# Minibinder variants against the iron dependent repressor

The target is the iron dependent repressor from Bacillota.

Target sequence: MTGYSQSVEDYLETLYVIGLGQKVVRVKDVAQALGVTMPSVVAAVRILSEKGLVEQEKYGHIELTEKGQTVAAEIYARHQMLFAFFSEILGLDPAVAEQDACRVEHYLSPEARERLLKMVEFVRSCQDEKVRFLERFTQFAESGERDPCRGCPLGEAQQK

Starting binder: SRVRALAQELFELYGQLKTRMAKMLKRTFKVLINNAMDDGDTEALKKILRLSVEEVQPFMTPGQAAEDQRIFERMMRAL

Here is the predicted structure of the unmutated complex.
């Protein structure tokens, strides 16, 4: 149980994504993206500034600190990685995958999160293996059975 | 304009996305796209459109993703 509140994380993710597409991040841009008022954004920026995550707001502009950039990038990548695990590896509908990713992301240990990311990267690294893995996993998840492994006595014995 | 008409098609497609993360991303990319079009910054708009394909398409059904890709290609040709 670590890190920042969901509201703080939402602001950081939004600041991060806007910054990928624009050199200057404005209070109005954040307000529009989050569907909140500009005074609400200013209040949130003050809290983020107190945490060392953004520079003090100037001229309606917001700038992530070096620490803020690193934290925001990690939060964004963490959510995307968990979504990919549930959607691509487990094959869940996108709506369910996103909900489950949101539910668990704050409770995983750093090691578990890193291993999940590596698993997603591994599966993605070979399209042929991705197709075979997902097809065989889906069959097993639905029936409880898988094709006998060639050269695996236990697999063949268990099917009888 | 032609680009603005295509952007409107894209925003209508985005309106079909219902998940919480897709909702945040679609709002953010709508802001970015509109700002780049208002500024007349073609290179920024191209960059933003490429980012949107990478970041938003994972949250789409296969049919939505195909339509997104088609709109993207048309926008890139118009720019």

All structures and binding outcomes here are computed predictions; none is measured.

## p.Phe29Tyr, p.Leu32Lys, p.Phe59Val

In the starting binder, the first reference, Phe29 touches target Val17, Leu32 meets target Ile18, Gly21 and Gln22, and Phe59 meets target Gln80 and Phe83. What does replacing them do?

Prediction: The variant ranks far lower and cannot be placed reliably. Lost hydrophobic packing is a plausible cause.

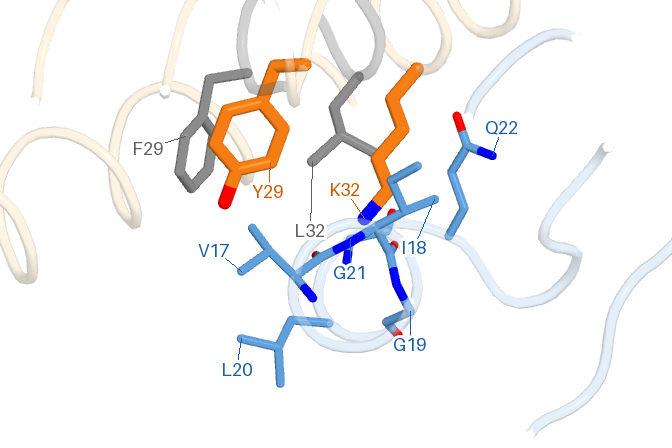
Edits p.Leu32Lys and p.Phe29Tyr overlaid on the reference pose near target Val17 and Ile18, with old side chains gray, new ones orange and target residues blue. These views use one predicted model apiece and draw its polar contacts as dashes; the description keeps to bonds found in a majority of the models.

## p.Glu55His

Glu55, on binder helix 3, rests against target Tyr76 and hydrogen-bonds to it. How does histidine compare?

Prediction: It ranks higher and becomes the reference. His55 keeps those interactions and reaches target Leu20, so its ring may add packing without sacrificing the bond.

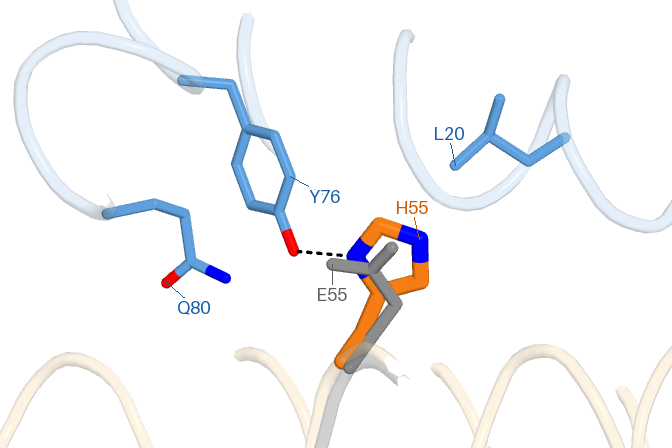
Edit p.Glu55His beside target Leu20 and Tyr76.

## p.Arg27Ser, p.Thr28Phe, p.Leu32Phe

On binder helix 2, Arg27 contacts target Ala33 and Leu34, while Thr28 and Leu32 share target Ile18. How do serine and two phenylalanines fare?

Prediction: The edits are predicted to impair binding severely, leaving the pose uncertain. The rings may crowd the target helix.

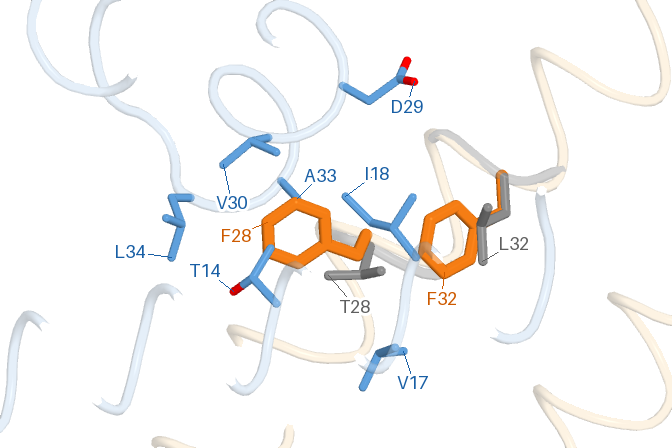
Edits p.Leu32Phe and p.Thr28Phe overlaid on the reference pose near target Ile18 and Ala33.

## p.Arg20Gln, p.Arg27Val, p.Leu51Lys

Binder Arg20 forms salt bridges with target Asp10 and Glu98, Arg27 bonds to target Leu34's backbone, and Leu51 touches target Leu20. What if all three change?

Prediction: The modelled interaction gets much weaker. Those bridges and that bond vanish, Lys51 only grazes target Leu20, and binder Lys47 loses its backbone bond there. Lost charge pairing and packing probably both contribute.

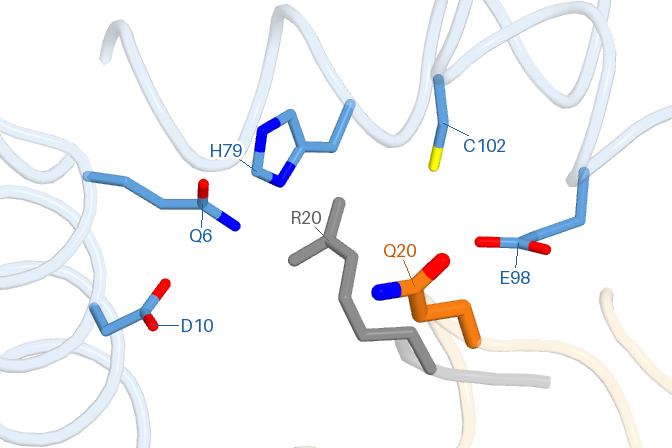
Edit p.Arg20Gln beside target Asp10 and Glu98.

## p.Thr28Trp, p.Phe29Tyr, p.Pro58Leu

Binder Thr28 and Phe29 lie against target Val17, and Pro58 grazes target Phe83. What do larger side chains do?

Prediction: This variant ranks far lower, without a dependable pose. Tryptophan may be too bulky at 28, though its effect is not isolated.

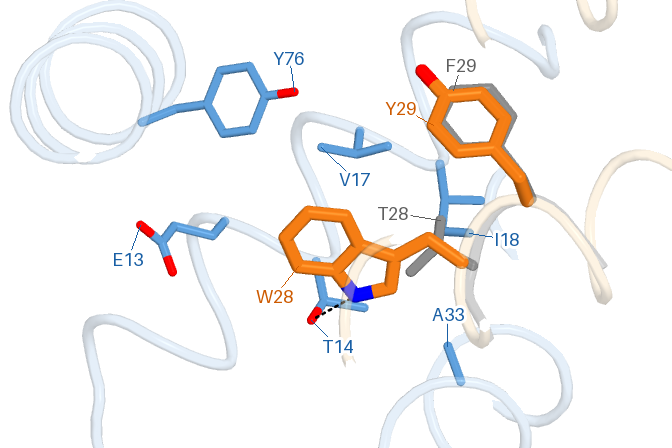
Edits p.Thr28Trp and p.Phe29Tyr near target Val17 and Ile18.

## p.Leu25His, p.Thr28Tyr, p.Leu32Tyr

Binder Leu25 touches target Val17 and Tyr76, while Thr28 and Leu32 meet target Ile18. How do polar rings fare here?

Prediction: They rank far lower, and the binder's placement is unresolved. This largely hydrophobic patch may tolerate neither their shape nor their polarity.

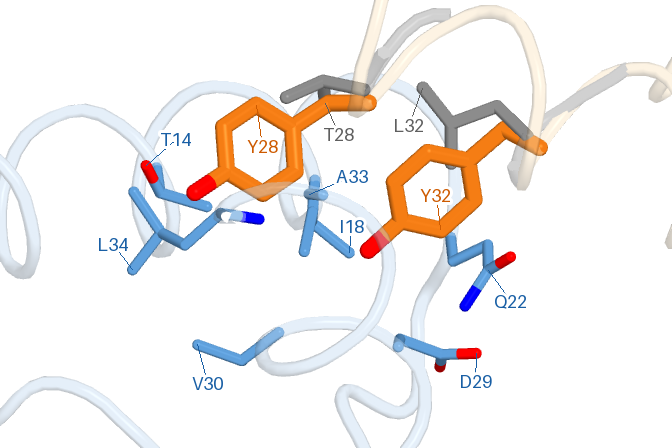
Edits p.Leu32Tyr and p.Thr28Tyr overlaid on the reference pose near target Ile18 and Ala33.

## p.Leu32Lys

Binder Leu32 sits against target Ile18, Gly21 and Gln22. What does lysine alone do?

Prediction: The modelled interaction gets far weaker, and the pose shifts. Lys32 hydrogen-bonds to target Gln22 and the Leu20 backbone but leaves Ile18, while binder Arg20 loses target Asp10. The site appears to need nonpolar packing more than hydrogen bonds.

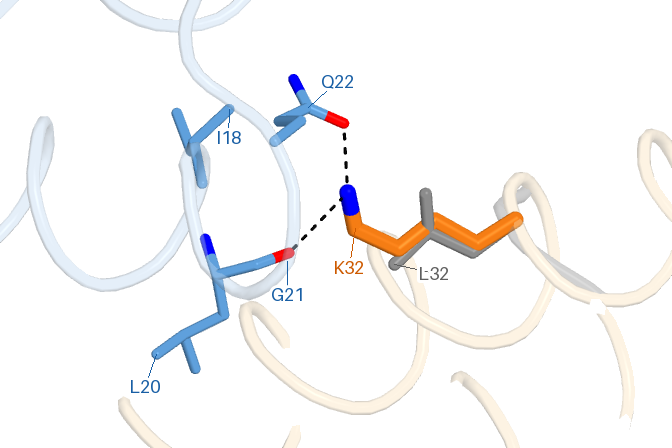
Edit p.Leu32Lys near target Leu20 and Gln22, with the old binder overlaid on the new pose.

## p.Leu32Met

What if methionine replaces binder Leu32 against target Ile18, Gly21 and Gln22?

Prediction: The ranking is about the same, so the reference stays. Met32 retains these neighbours and adds target Val17, suggesting that a flexible nonpolar chain fits as leucine does.

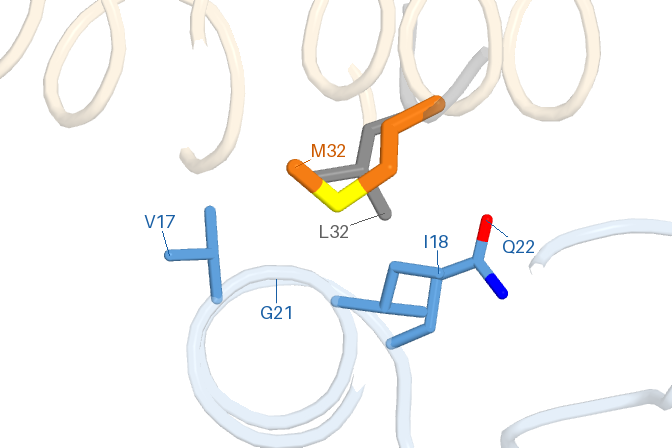
Edit p.Leu32Met beside target Val17 and Ile18.

## p.Tyr14Trp, p.Ala22Gly, p.Phe59Tyr

Binder Tyr14 and Ala22 lack lasting target contacts, whereas Phe59 meets target Gln80 and Phe83. What follows from editing them?

Prediction: The edits are predicted to improve binding, and all enter the reference. Tyr59 retains target Phe83, Gly22 brushes target Glu98, and Trp14 has no steady partner. Binder Arg20 gains a salt bridge to target Glu13, which may help, but no single edit can be credited.

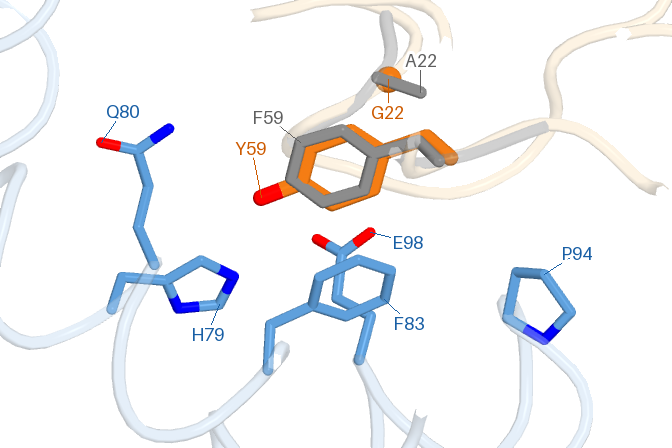
Edits p.Phe59Tyr and p.Ala22Gly near target Phe83 and Glu98.

## p.Met24Gln, p.Ile48Leu, p.Tyr59Ile

Binder Met24 skims target Glu13, Thr14 and Val17, Ile48 meets target Gly21, and Tyr59 meets target Phe83. How do their replacements rank?

Prediction: They rank far lower. Gln24 bonds to target Thr14 and the other two keep their partners, but binder Leu32 loses target Gly21 and Lys47 loses target Leu20. The fit around that helix end may be disturbed.

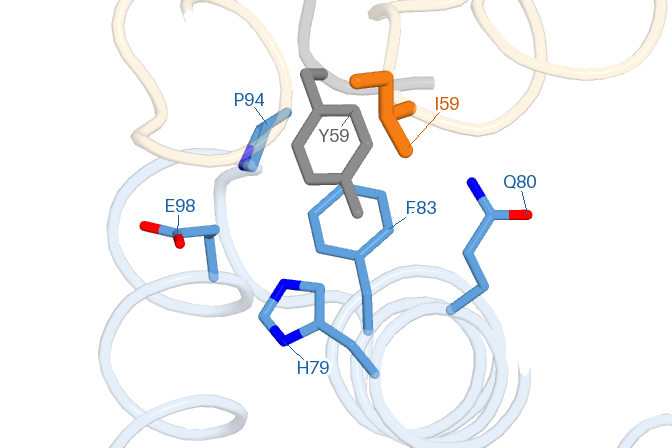
Edit p.Tyr59Ile beside target Gln80 and Phe83.

## p.Arg20His, p.Gly22Lys, p.His55Met

Binder Arg20 pairs with target Asp10 and Glu13, Gly22 brushes target Glu98, and His55 bonds to target Tyr76. What happens when they change?

Prediction: The modelled interaction gets weaker. His20 has no lasting contact, Lys22 merely brushes target Glu98, and Met55 touches target Val17, Leu20 and Tyr76 without the bond. Added packing apparently cannot offset the polar losses.

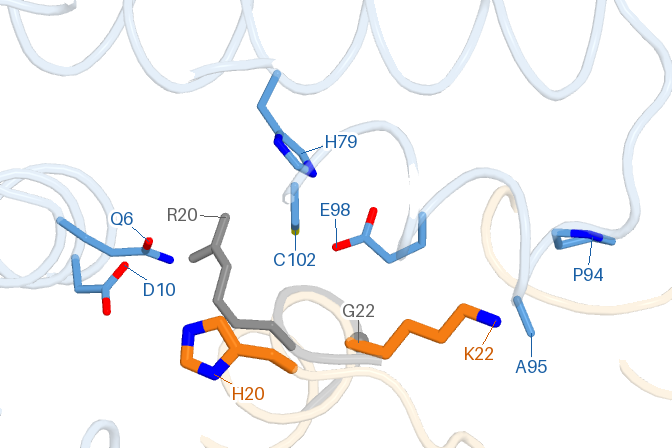
Edits p.Arg20His and p.Gly22Lys near target Asp10 and Glu98.

## p.Arg20Lys, p.Met21Val, p.Tyr59Met

Binder Arg20 bridges target Asp10 and Glu13, Met21 contacts target His79 and Glu98, and Tyr59 touches target Phe83. How do these charge-preserving edits fare?

Prediction: They are predicted to impair binding. Lys20 pairs only with target Asp10, while Val21 and Met59 keep their partners. Arginine's broader charged group or the ring at 59 may matter.

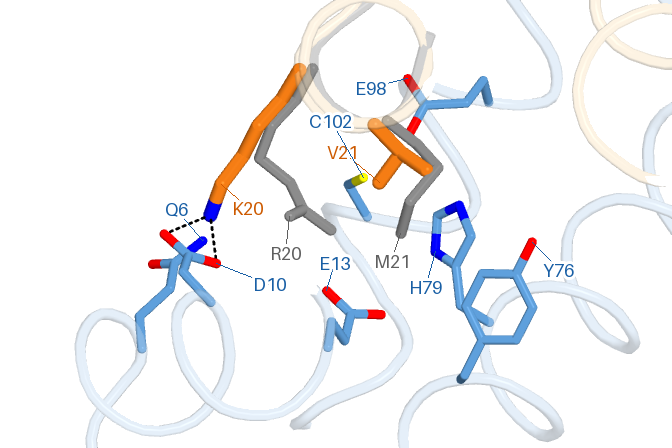
Edits p.Met21Val and p.Arg20Lys near target Asp10 and His79.

## p.Leu32Met

Binder Leu32 still meets target Ile18, Gly21 and Gln22. How does methionine fare in the updated reference?

Prediction: The rank hardly moves, and leucine stays. Met32 again adds target Val17, with no evident benefit.

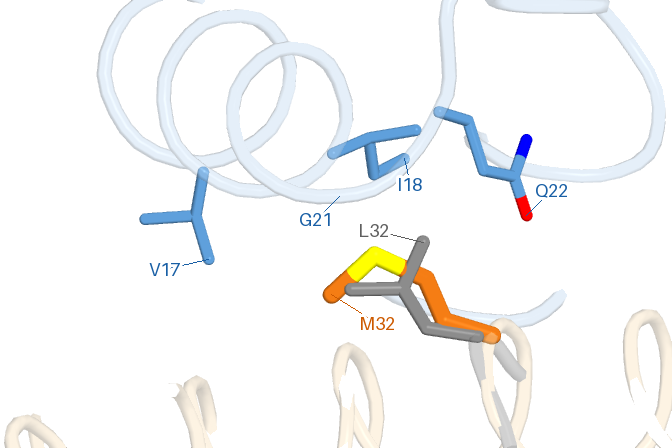
Edit p.Leu32Met beside target Val17 and Gly21.

## p.Met24Lys, p.Thr28Ile, p.Ala78Leu

Binder Met24 skims target Glu13, Thr28 meets target Val17 and Ile18, and Ala78 has no steady partner. What do these edits change?

Prediction: Predicted binding is essentially unchanged, and the reference stands. Lys24 pairs with target Asp10 and Glu13, and Ile28 adds target Thr14. Binder Arg20 loses target Glu13, so gains and losses may cancel.

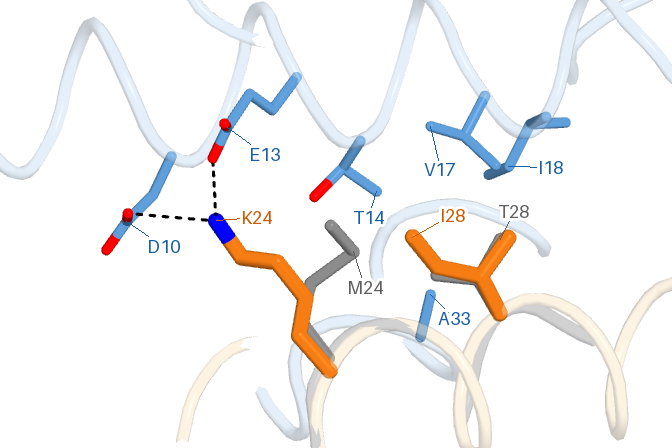
Edits p.Thr28Ile and p.Met24Lys near target Asp10, Glu13 and Thr14.

## p.Arg20Lys, p.Thr28Phe, p.Met60Phe

Binder Arg20 pairs with target Asp10 and Glu13, Thr28 meets target Val17 and Ile18, and loop residue Met60 grazes target Pro94. Where does this variant rank?

Prediction: It ranks far lower. Lys20 forms no salt bridge, Phe60 has no steady contact, and Phe28 trades target Val17 for Ala33. Neighbouring binder residues lose packing, suggesting that the ring at 28 displaces helix 2.

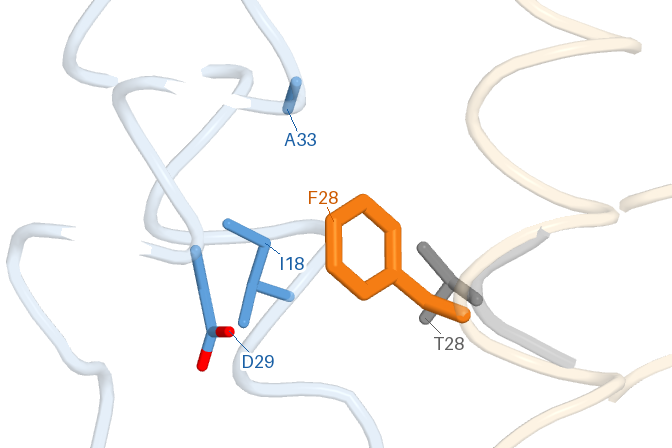
Edit p.Thr28Phe near target Ile18 and Ala33, with the old binder overlaid on the new pose.

## p.Leu32Met, p.Asn35His, p.Lys47Asn

Binder Leu32 touches target Ile18, Asn35 hydrogen-bonds to target Gln22 and Asp29, and Lys47 bonds to target Leu20's backbone. What does replacing them do?

Prediction: The modelled interaction gets weaker. His35 bonds to target Arg26 instead, and Asn47 loses the backbone bond. Since Met32 alone is neutral, these polar changes are the likelier cause.

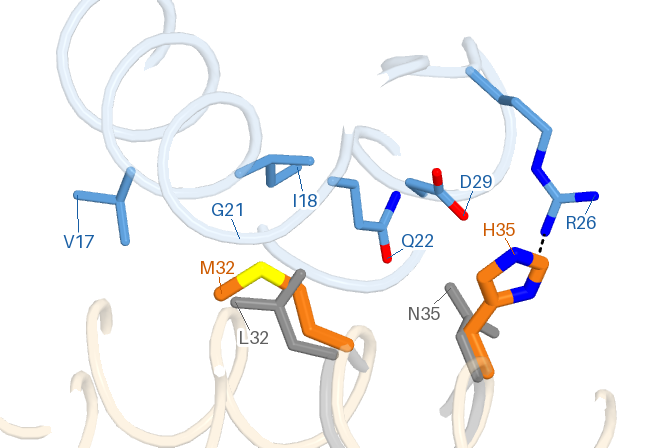
Edits p.Leu32Met and p.Asn35His near target Gln22, Arg26 and Asp29.

## p.Met21Ser, p.Arg27Val, p.Leu32Phe

Binder Met21 contacts target His79 and Glu98, Arg27 contacts target Ala33 and Leu34, and Leu32 meets target Ile18. How does this combination fare?

Prediction: It is predicted to impair binding greatly, and no trustworthy pose emerges. A rigid ring at 32 may fit poorly, though the shortened side chains could also contribute.

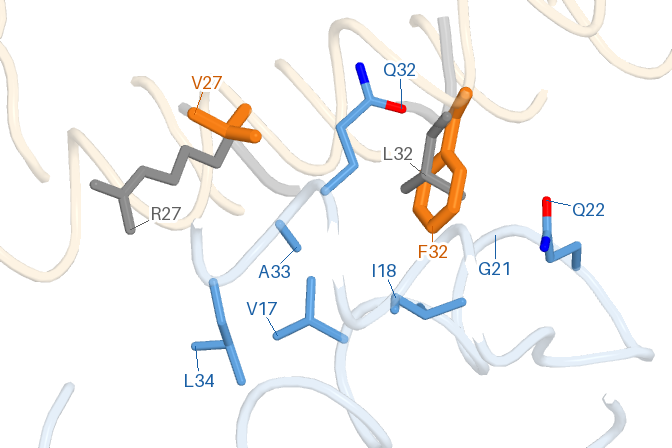
Edits p.Leu32Phe and p.Arg27Val near target Ile18 and Ala33.

## p.Met24Leu, p.Lys26Ala, p.Leu32Met

Binder Met24 skims target Glu13, Thr14 and Val17, Lys26 lacks a steady partner, and Leu32 meets target Ile18. What do these replacements bring?

Prediction: The modelled interaction gets stronger, making this the reference. Leu24 settles against target Asp10 and Leu34, Met32 adds target Val17, and Ala26 has no lasting contact. Binder Arg27 and Thr28 gain contacts with target Ala33. Met32 alone is neutral, so Leu24's packing may help, but it is not isolated.

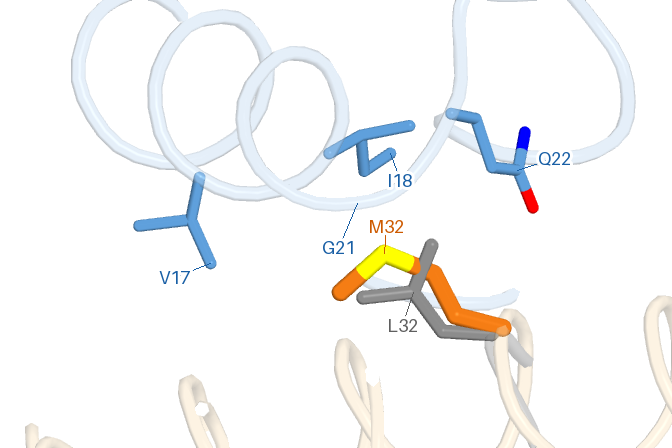
Edit p.Leu32Met beside target Val17 and Gln22.

## p.Met21Val, p.Leu24Glu, p.Asn35Arg

Binder Met21 makes a backbone hydrogen bond with target Glu98, Leu24 touches target Asp10 and Leu34, and Asn35 bonds to target Gln22 and Asp29. What if they change together?

Prediction: The variant ranks far lower and cannot be positioned with confidence. Glu24 may be repelled by target Asp10 and Glu13, and arginine may be too long to preserve Asn35's bonds.

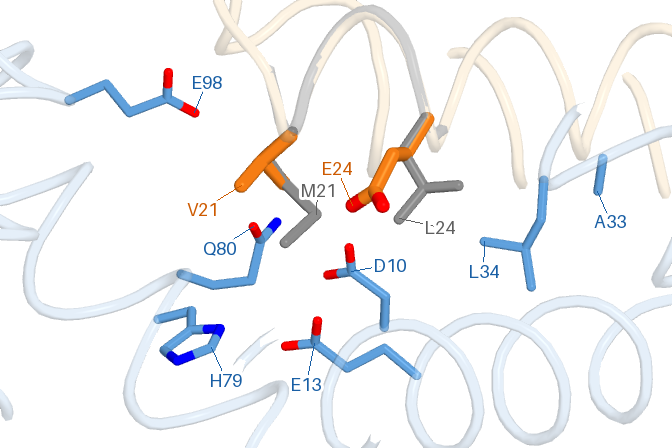
Edits p.Leu24Glu and p.Met21Val overlaid on the reference pose near target Asp10, Glu13 and Glu98.

## What does this target want from a binder?

The best design ranks far higher than the start and carries p.Tyr14Trp, p.Ala22Gly, p.Met24Leu, p.Lys26Ala, p.Leu32Met, p.Glu55His and p.Phe59Tyr.

Final binder: SRVRALAQELFELWGQLKTRMGKLLARTFKVMINNAMDDGDTEALKKILRLSVEHVQPYMTPGQAAEDQRIFERMMRAL

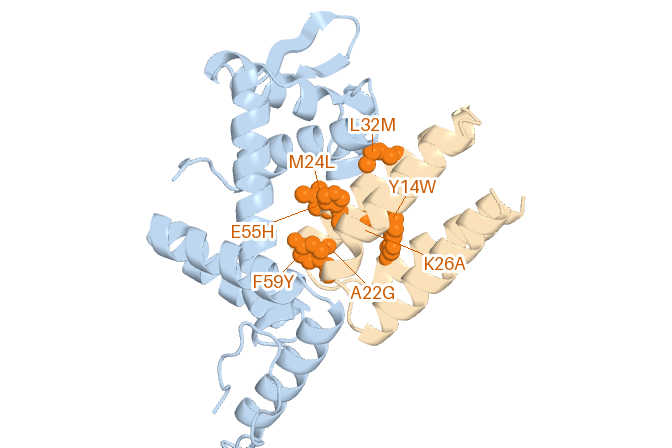
The final complex, with the target pale blue, the binder pale orange and side chains that differ from the start as orange spheres.

The predictions favor a largely nonpolar face on binder helix 2 against target Val17 and Ile18: Leu25, Phe29, threonine or isoleucine at 28, and leucine or methionine at 32. Around it, they favor binder Arg20 and Leu24 near target Asp10, Arg27 at target Ala33, and Asn35 bonding to target Gln22 and Asp29. On binder helix 3, they favor Lys47 and Leu51 at target Leu20, His55 at target Tyr76, and an aromatic residue at 59 against target Phe83.

They disfavor lysine at 32, aromatic rings at 28 or 32, an acid at 24, and replacing Arg20. Only His55, Lys32 and Met32 are tested alone, so the other preferences are less certain.